# Mutating a helical minibinder against a carboxymuconolactone decarboxylase family protein

The starting design was a 77-residue minibinder directed at a carboxymuconolactone decarboxylase family protein from the Terrabacteria group.

Target: MSRGAAPVRQLPGTADEIRARVPAVLEAYEFTRDNVLRRGVVDQDLKELCFRFLAGDPATRDVAVRTERERAALEWAEAIAYDSDRAGDALWSRLHLLFSESELVDLGCAIGFELGYQHWRRTIGLAPRDD

Starting design: MSELKRRLAEAYREESEAGKSAEEIIRALVEVVKEYARENGKSLFELYIEAEAKGILYIPEVAAAFVQAARELEEES

Modelled complex:
């Protein structure tokens, strides 16, 4: 049976335990976490909202409970995740109205890295985020 | 290679070969970003767009430098 069922590719453990199999990988993740995902000018609650959205949390799509800043940030996260061409002139105008340029730099970096980490986690059978 | 990318890579290499800490590396990269912005009459956001287009923001130390530069500009305003 040269074509028997392939072994399950999910590695046991948390994302950090799996990263730690190559210590430099864990160190690189921790560096990004501490300097980009959890540090900056944009309030952490807004960053965390965007991260939950990227993870597919349906509560993040209830626009009735969101401020204008939150709605614009989520729209930008959606454009980054699905198609950068969705970030057209109307969205950029709102972003510049609601955020400083420094805030946009901070938020954009954070969304980009988080998206990549969540995709990686999904490919190895883990949830996109820890709760 | 863009001039910004080259200068960031040079600073990273010099600090890393000197055995500097992550914080010292970030510091050096922040100075490159600020100096480049000043020399070229660009805002930090314009440099962020250029860095994204050139694919260097996936490098954690570069992204950290942009975030730190953003923090410093907010403190100055």
């Amino acid at each position: 049976m040269s074509r028997g069922a392939a072994p399950v590719r999910q590695l046991p453990g948390t994302a950090d335990e799996i990263r730690a199999r190559v210590p430099a990988v864990l160190e690189a993740y921790e560096f990004t976490r501490d300097n980009v995902l959890r540090r900056g000018v944009v309030d952490q609650d807004l960053k965390e909202l965007c991260f939950r959205f990227l993870a597919g949390d349906p509560a993040t799509r209830d626009v009735a409970v969101r401020t204008e800043r939150e709605r614009a940030a989520l729209e930008w996260a959606e454009a980054i995740a699905y198609d950068s061409d969705r970030a057209g002139d109307a969205l950029w105008s709102r972003l510049h109205l609601l955020f400083s340029e420094s805030e946009l730099v901070d938020l954009g970096c954070a969304i980009g890295f988080e998206l990549g980490y969540q995709h990686w986690r999904r490919t190895i059978g883990l949830a996109p985020r820890d709760d | 290679m863009s001039e910004l990318k080259r200068r960031l890579a040079e600073a990273y290499r010099e600090e890393s070969e000197a055995g500097k800490s992550a914080e010292e590396i970030i510091r050096a990269l922040v100075e490159v970003v600020k100096e480049y912005a000043r020399e070229n009459g660009k805002s930090l956001f314009e440099l962020y767009i250029e860095a994204e287009a050139k694919g260097i923001l996936y490098i954690p130390e570069v992204a950290a430098a942009f975030v730190q530069a953003a923090r410093e500009l907010e403190e100055e305003s």

Binder helix 3 lay against the target helix bearing E101 and V105. Helix 4 stretched from target F31 and F113 to the R39–V41 loop, while helix 2 also met F31. All structures here were computed, and each effect on binding is a judgment from a predicted interface, not a measurement. Each variant was built on the template, meaning the best design up to that point.

## 1. F45L

Binder F45, in helix 3, rested against target W92, H96, E101, L104 and V105. Under F45L, the interface was predicted to become stronger. Leucine kept E101, L104 and V105 but left W92 and H96, and binder A64 lost target N35. A smaller hydrophobic side chain may have fitted more comfortably than the rigid ring. This variant became the template.

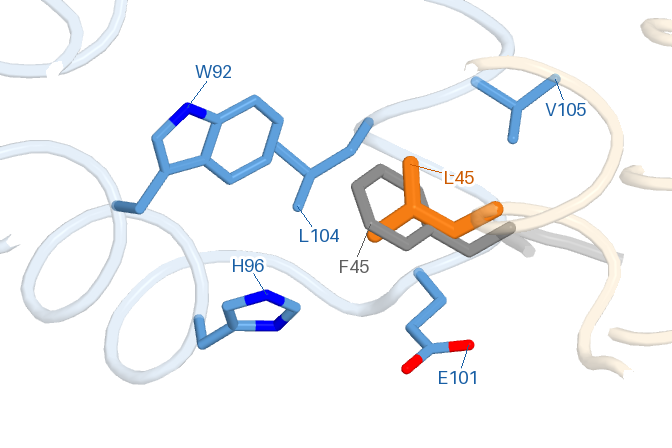
F45L by target W92, H96, E101, L104 and V105, with the old side chain gray, the new one orange and target residues blue. Each close-up shows one of several predicted models, with close polar atoms joined by dashes; the description keeps to bonds found in a majority of the models.

## 2. A64V

Binder A64, in helix 4, touched target F31. The computed consequence of A64V was that binding worsened sharply. No reliable complex emerged, suggesting that a branched side chain was too bulky here.

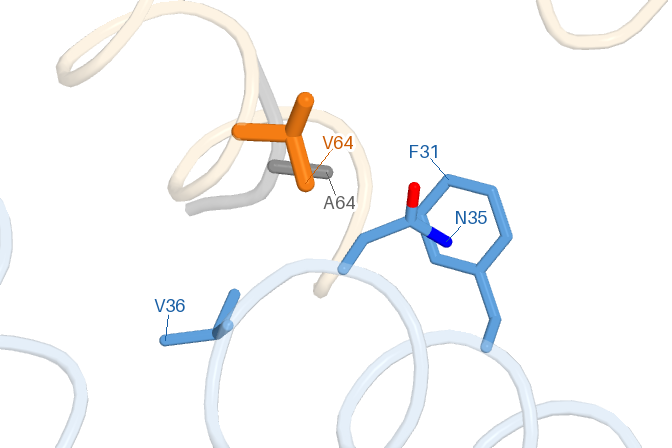
A64V beside target F31, N35 and V36.

## 3. E74D

Binder E74, late in helix 4, met target V41 and S102 and hydrogen-bonded to S100. Next to the template, the E74D variant was predicted to bind about equally well. The shorter acid retained only V41, so the serine contacts appeared dispensable. E74 stayed.

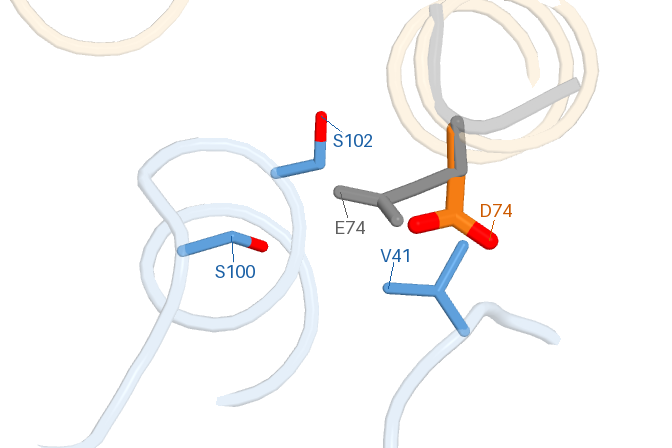
E74D near target V41, S100 and S102.

## 4. R71I

Binder R71, in helix 4, lay along target R39, G40 and V41, its positive charge close to that of R39. Given R71I, the variant was expected to surpass the template in binding. Isoleucine covered the same loop, and binder Q68 gained a hydrogen bond to R39. Removing the repulsion while keeping the packing probably helped. The mutation was carried forward.

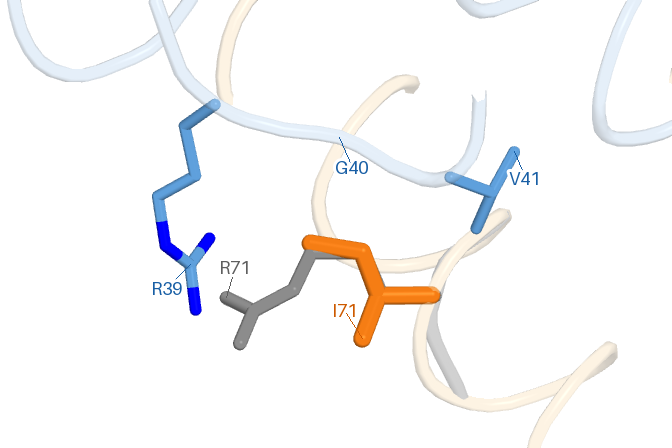
R71I against target R39, G40 and V41.

## 5. A64D+V67F+Q68N+L73T

In binder helix 4, A64 touched target F31, V67 met V36 and C109, Q68 hydrogen-bonded to R39, and L73 grazed S102. The computational call on this combination was strongly unfavorable. The binder could not be placed with confidence. A charge at position 64 or a large ring at 67 could have disrupted the packing, but neither was isolated.

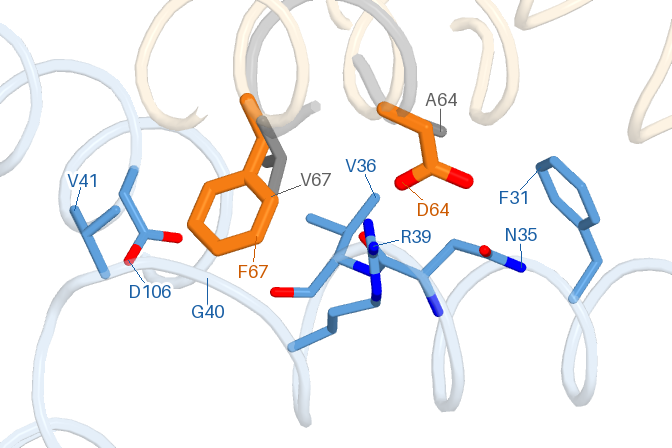
V67F and A64D, overlaid on the template's pose, with target F31, N35, V36, R39, G40, V41 and D106.

## 6. E23A

Binder E23, in helix 2, had no lasting contact with the target. Under E23A, the modelled interface became neither stronger nor weaker. Alanine made no steady contact either, consistent with a position outside the interface. The template was unchanged.

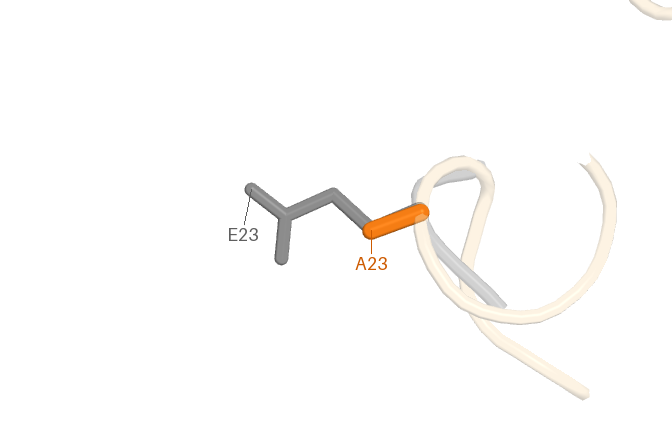
E23A, with no target residue near enough to draw.

## 7. A22L+I26E+Y48L+A63V

Binder A22 and I26 touched target F31, Y48 lay across V105, G108 and C109, and A63 met F113. With these mutations together, predicted binding worsened greatly. The complex became too uncertain to interpret. Placing an acid against F31 and removing the tyrosine ring were plausible causes, though their effects could not be separated.

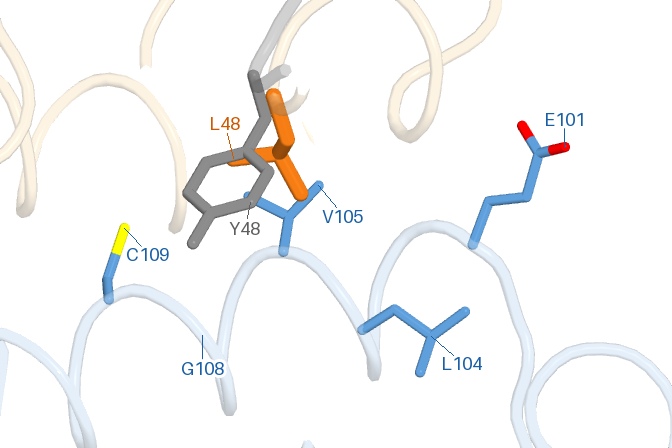
Y48L, overlaid on the template's pose, with target E101, L104, V105, G108 and C109.

## 8. I26M+I49L+Y58G+L73E

Binder I26 touched target F31, and I49 in helix 3 had no steady partner. Loop residue Y58 only brushed F113, as L73 did S102. Next to the template, this variant was predicted to bind better.

M26 kept F31, L49 reached target W92, G58 remained marginal to F113, and E73 hydrogen-bonded to S102. Binder A63 also gained C109, while P60 lost F31. Hydrophobic contact with the tryptophan and a polar partner for the serine both made chemical sense, but no single mutation could be credited. All four entered the template.

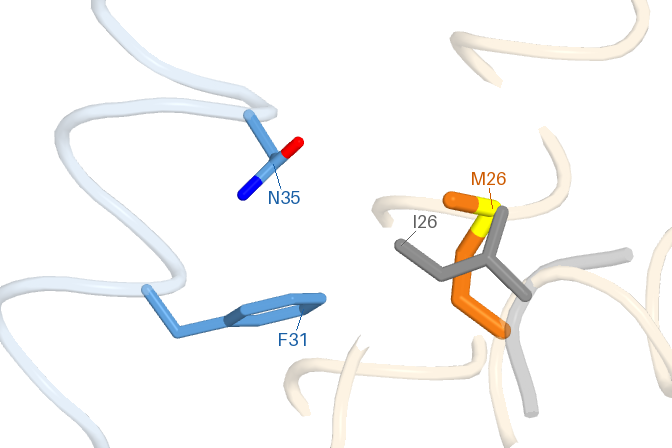
I26M beside target F31 and N35.

## 9. E74D

Binder E74, now beside E73, still met target V41 and S102 and hydrogen-bonded to S100. Given E74D, the variant was expected to roughly equal the template. Aspartate again kept only V41, reinforcing the inference that glutamate's extra reach mattered little. E74 was retained.

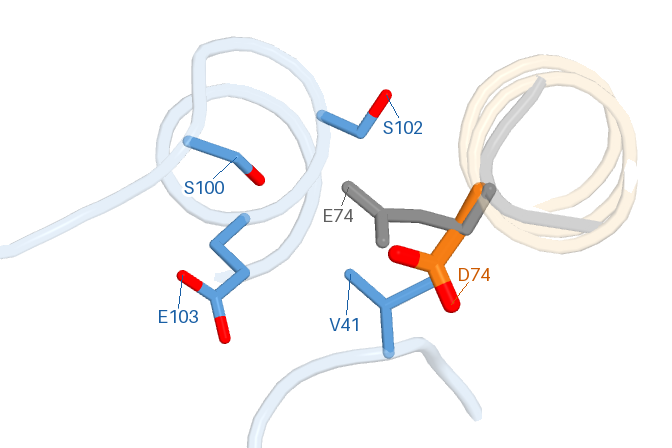
E74D near target V41, S100, S102 and E103.

## 10. L45A+A64G+E73N+E74D

Binder L45 sat against target E101, L104 and V105, and A64 against F31. E73 hydrogen-bonded to S102, while E74 met V41, S100 and S102. This set was evaluated, and the computed call was highly unfavorable. No dependable placement was found. Since E74D alone had been neutral, the others were likelier causes: L45A and A64G removed nonpolar surface, and glycine tends to loosen helices.

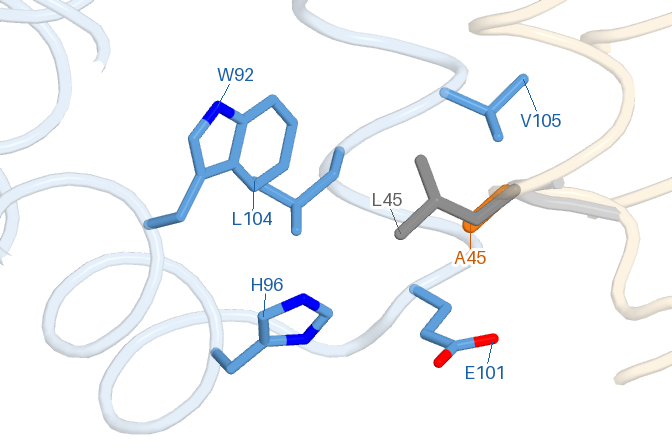
L45A, overlaid on the template's pose, with target W92, H96, E101, L104 and V105.

## 11. P60R

Binder P60, at the start of helix 4, leaned on target F113. Under P60R, the interface was predicted to become much weaker. The resulting pose was unreliable. A long, charged side chain probably fitted poorly where compact proline had met the aromatic ring and may have helped start the helix.

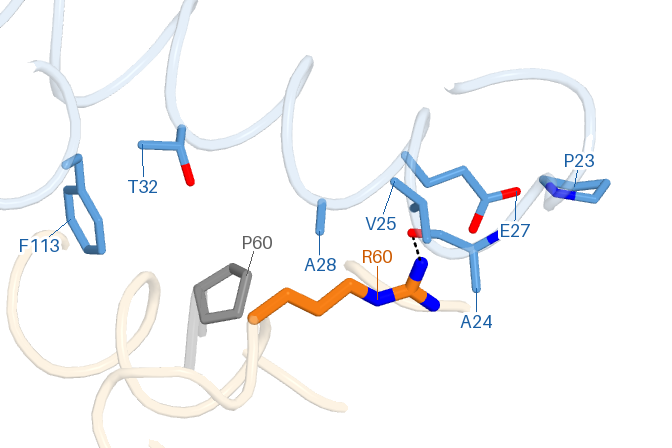
P60R among target P23, A24, V25, E27, A28, T32 and F113.

## 12. L44R

Binder L44, in helix 3, touched target V105. The modelled consequence of L44R was far poorer binding. No convincing complex formed. Binder L45, Y48 and F66 also surrounded V105, so arginine likely brought a charge into a hydrophobic cluster.

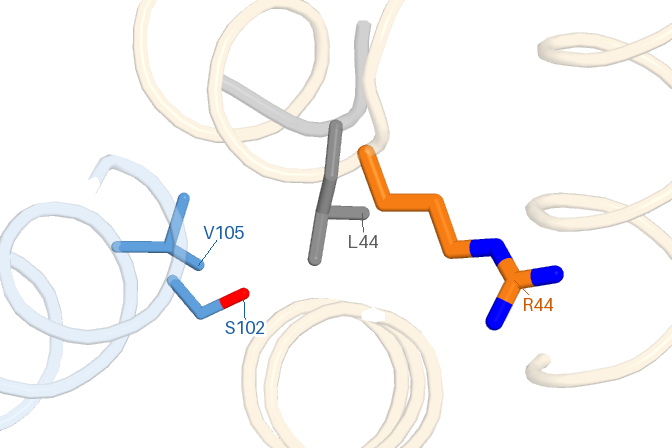
L44R, overlaid on the template's pose, with target S102 and V105.

## 13. I59G

Binder I59, in the loop before helix 4, made only glancing contact with target F113. Next to the template, the I59G variant was predicted to bind far worse. Its placement was uncertain, and so slight a contact did not explain the loss. Isoleucine may instead have supported the binder's own fold.

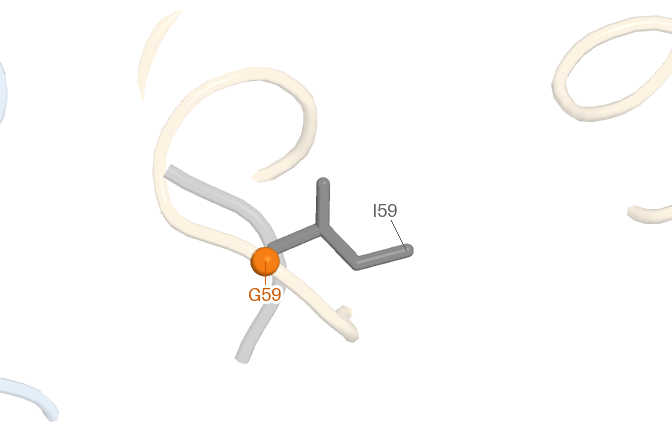
I59G, overlaid on the template's pose, with no target residue near enough to draw.

## 14. A22L

Binder A22, in helix 2, touched target F31. Given A22L, the variant was expected to bind about as well as the template. Leucine kept F31 and added target E27, while binder E61 lost F31. The position apparently had spare room, making A22L a less likely cause of the loss in variant 7. A22 stayed.

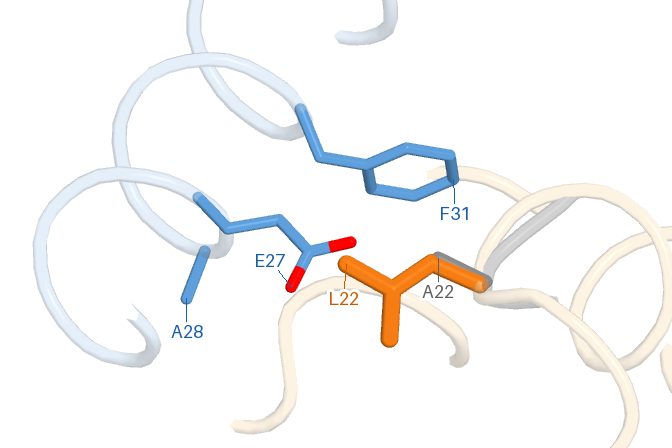
A22L beside target E27, A28 and F31.

## 15. E74M

Binder E74 lay by target V41 and S102, hydrogen-bonded to S100. The computational call on E74M was strongly unfavorable. No trustworthy pose remained. Aspartate had given up the same hydrogen bond without penalty, so the negative charge or polarity seemed more important than that bond.

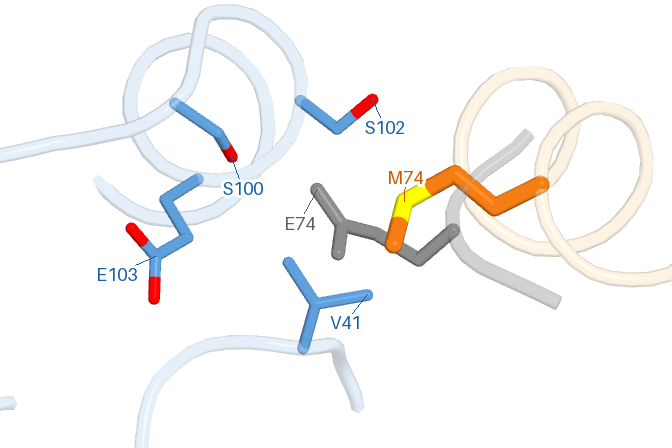
E74M, overlaid on the template's pose, with target V41, S100, S102 and E103.

## 16. A64P

Binder A64 faced target F31 from within helix 4. Under A64P, the predicted interface became far weaker. The binder found no well-defined position. Proline probably distorted the helix, and together with the valine result this suggested a need for a small, helix-friendly residue.

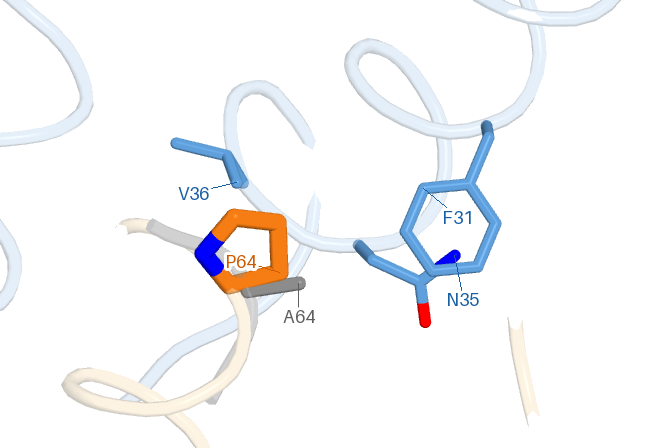
A64P, overlaid on the template's pose, with target F31, N35 and V36.

## 17. G58R

Binder G58, in the loop, scarcely reached target F113. With G58R, computed binding worsened markedly. The complex was poorly defined, and the contacts offered no explanation. Earlier templates had accommodated tyrosine here, so charge or altered loop geometry seemed likelier than bulk alone.

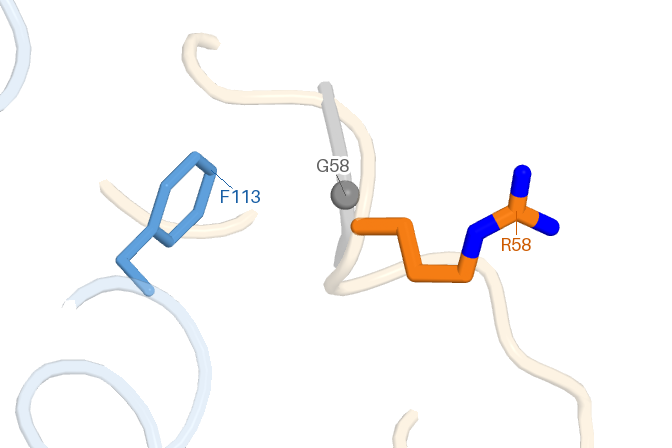
G58R, overlaid on the template's pose, with target F113.

## 18. Y48H

Binder Y48, in helix 3, spanned target V105, G108 and C109. Next to the template, the Y48H variant was predicted to bind worse. Histidine kept only V105, and binder A63 lost C109. The smaller, more polar ring probably failed to cover the shallow surface at G108, where glycine leaves room for a broad side chain. Y48 was kept.

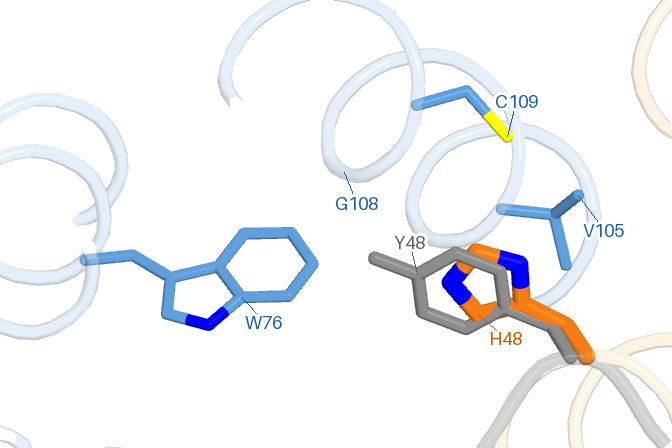
Y48H near target W76, V105, G108 and C109.

## 19. E73D

Binder E73, in helix 4, hydrogen-bonded to target S102. Given E73D, the variant was expected to roughly match the template. Aspartate preserved the bond, suggesting that either acid could reach the serine. E73 remained.

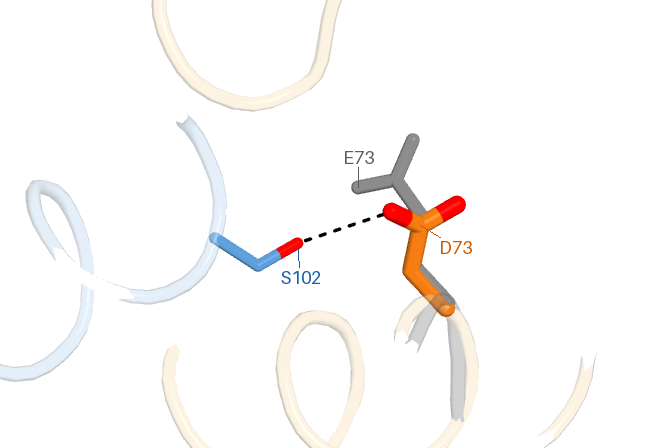
E73D beside target S102.

## The final design

The best design was variant 8, carrying I26M+F45L+I49L+Y58G+R71I+L73E. It had a confidently modelled interface and was predicted to bind far better than the starting design.

Final design: MSELKRRLAEAYREESEAGKSAEEIMRALVEVVKEYARENGKSLLELYLEAEAKGILGIPEVAAAFVQAAIEEEEES

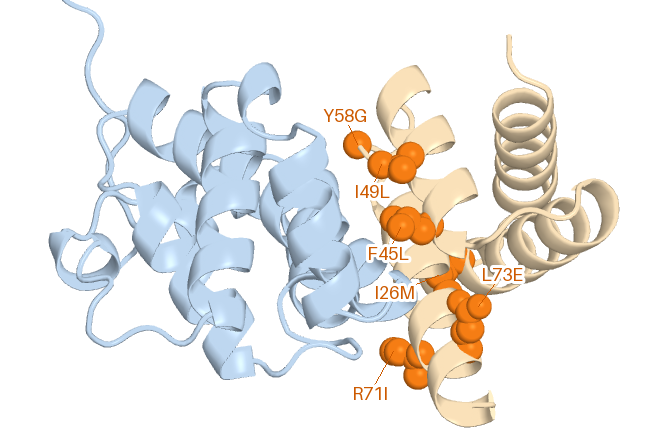
The final complex, with the target pale blue, the binder pale orange and side chains differing from the start as orange spheres.

## What the predictions favor against this target

The predictions favored hydrophobic coverage around target V105, G108 and C109. Binder L44, L45, Y48, F66 and V67 supplied it, with leucine preferred over phenylalanine at 45 and tyrosine over histidine at 48. Binder L49 extended it to target W92, although its separate value was untested.

Against target F31 and F113, the models favored compact residues on binder helix 4, particularly P60 and A64. Binder position 22 accepted alanine or leucine, and the adjoining loop did best with G58 and I59.

Near target R39, uncharged isoleucine was favored at binder position 71, with Q68 providing a hydrogen bond. Beside target S100 and S102, either acid served at binder positions 73 and 74.

The changes to avoid, by these predictions, were arginine at binder positions 44, 58, 60 or 71, glycine at 59, valine or proline at 64, histidine at 48 and methionine at 74.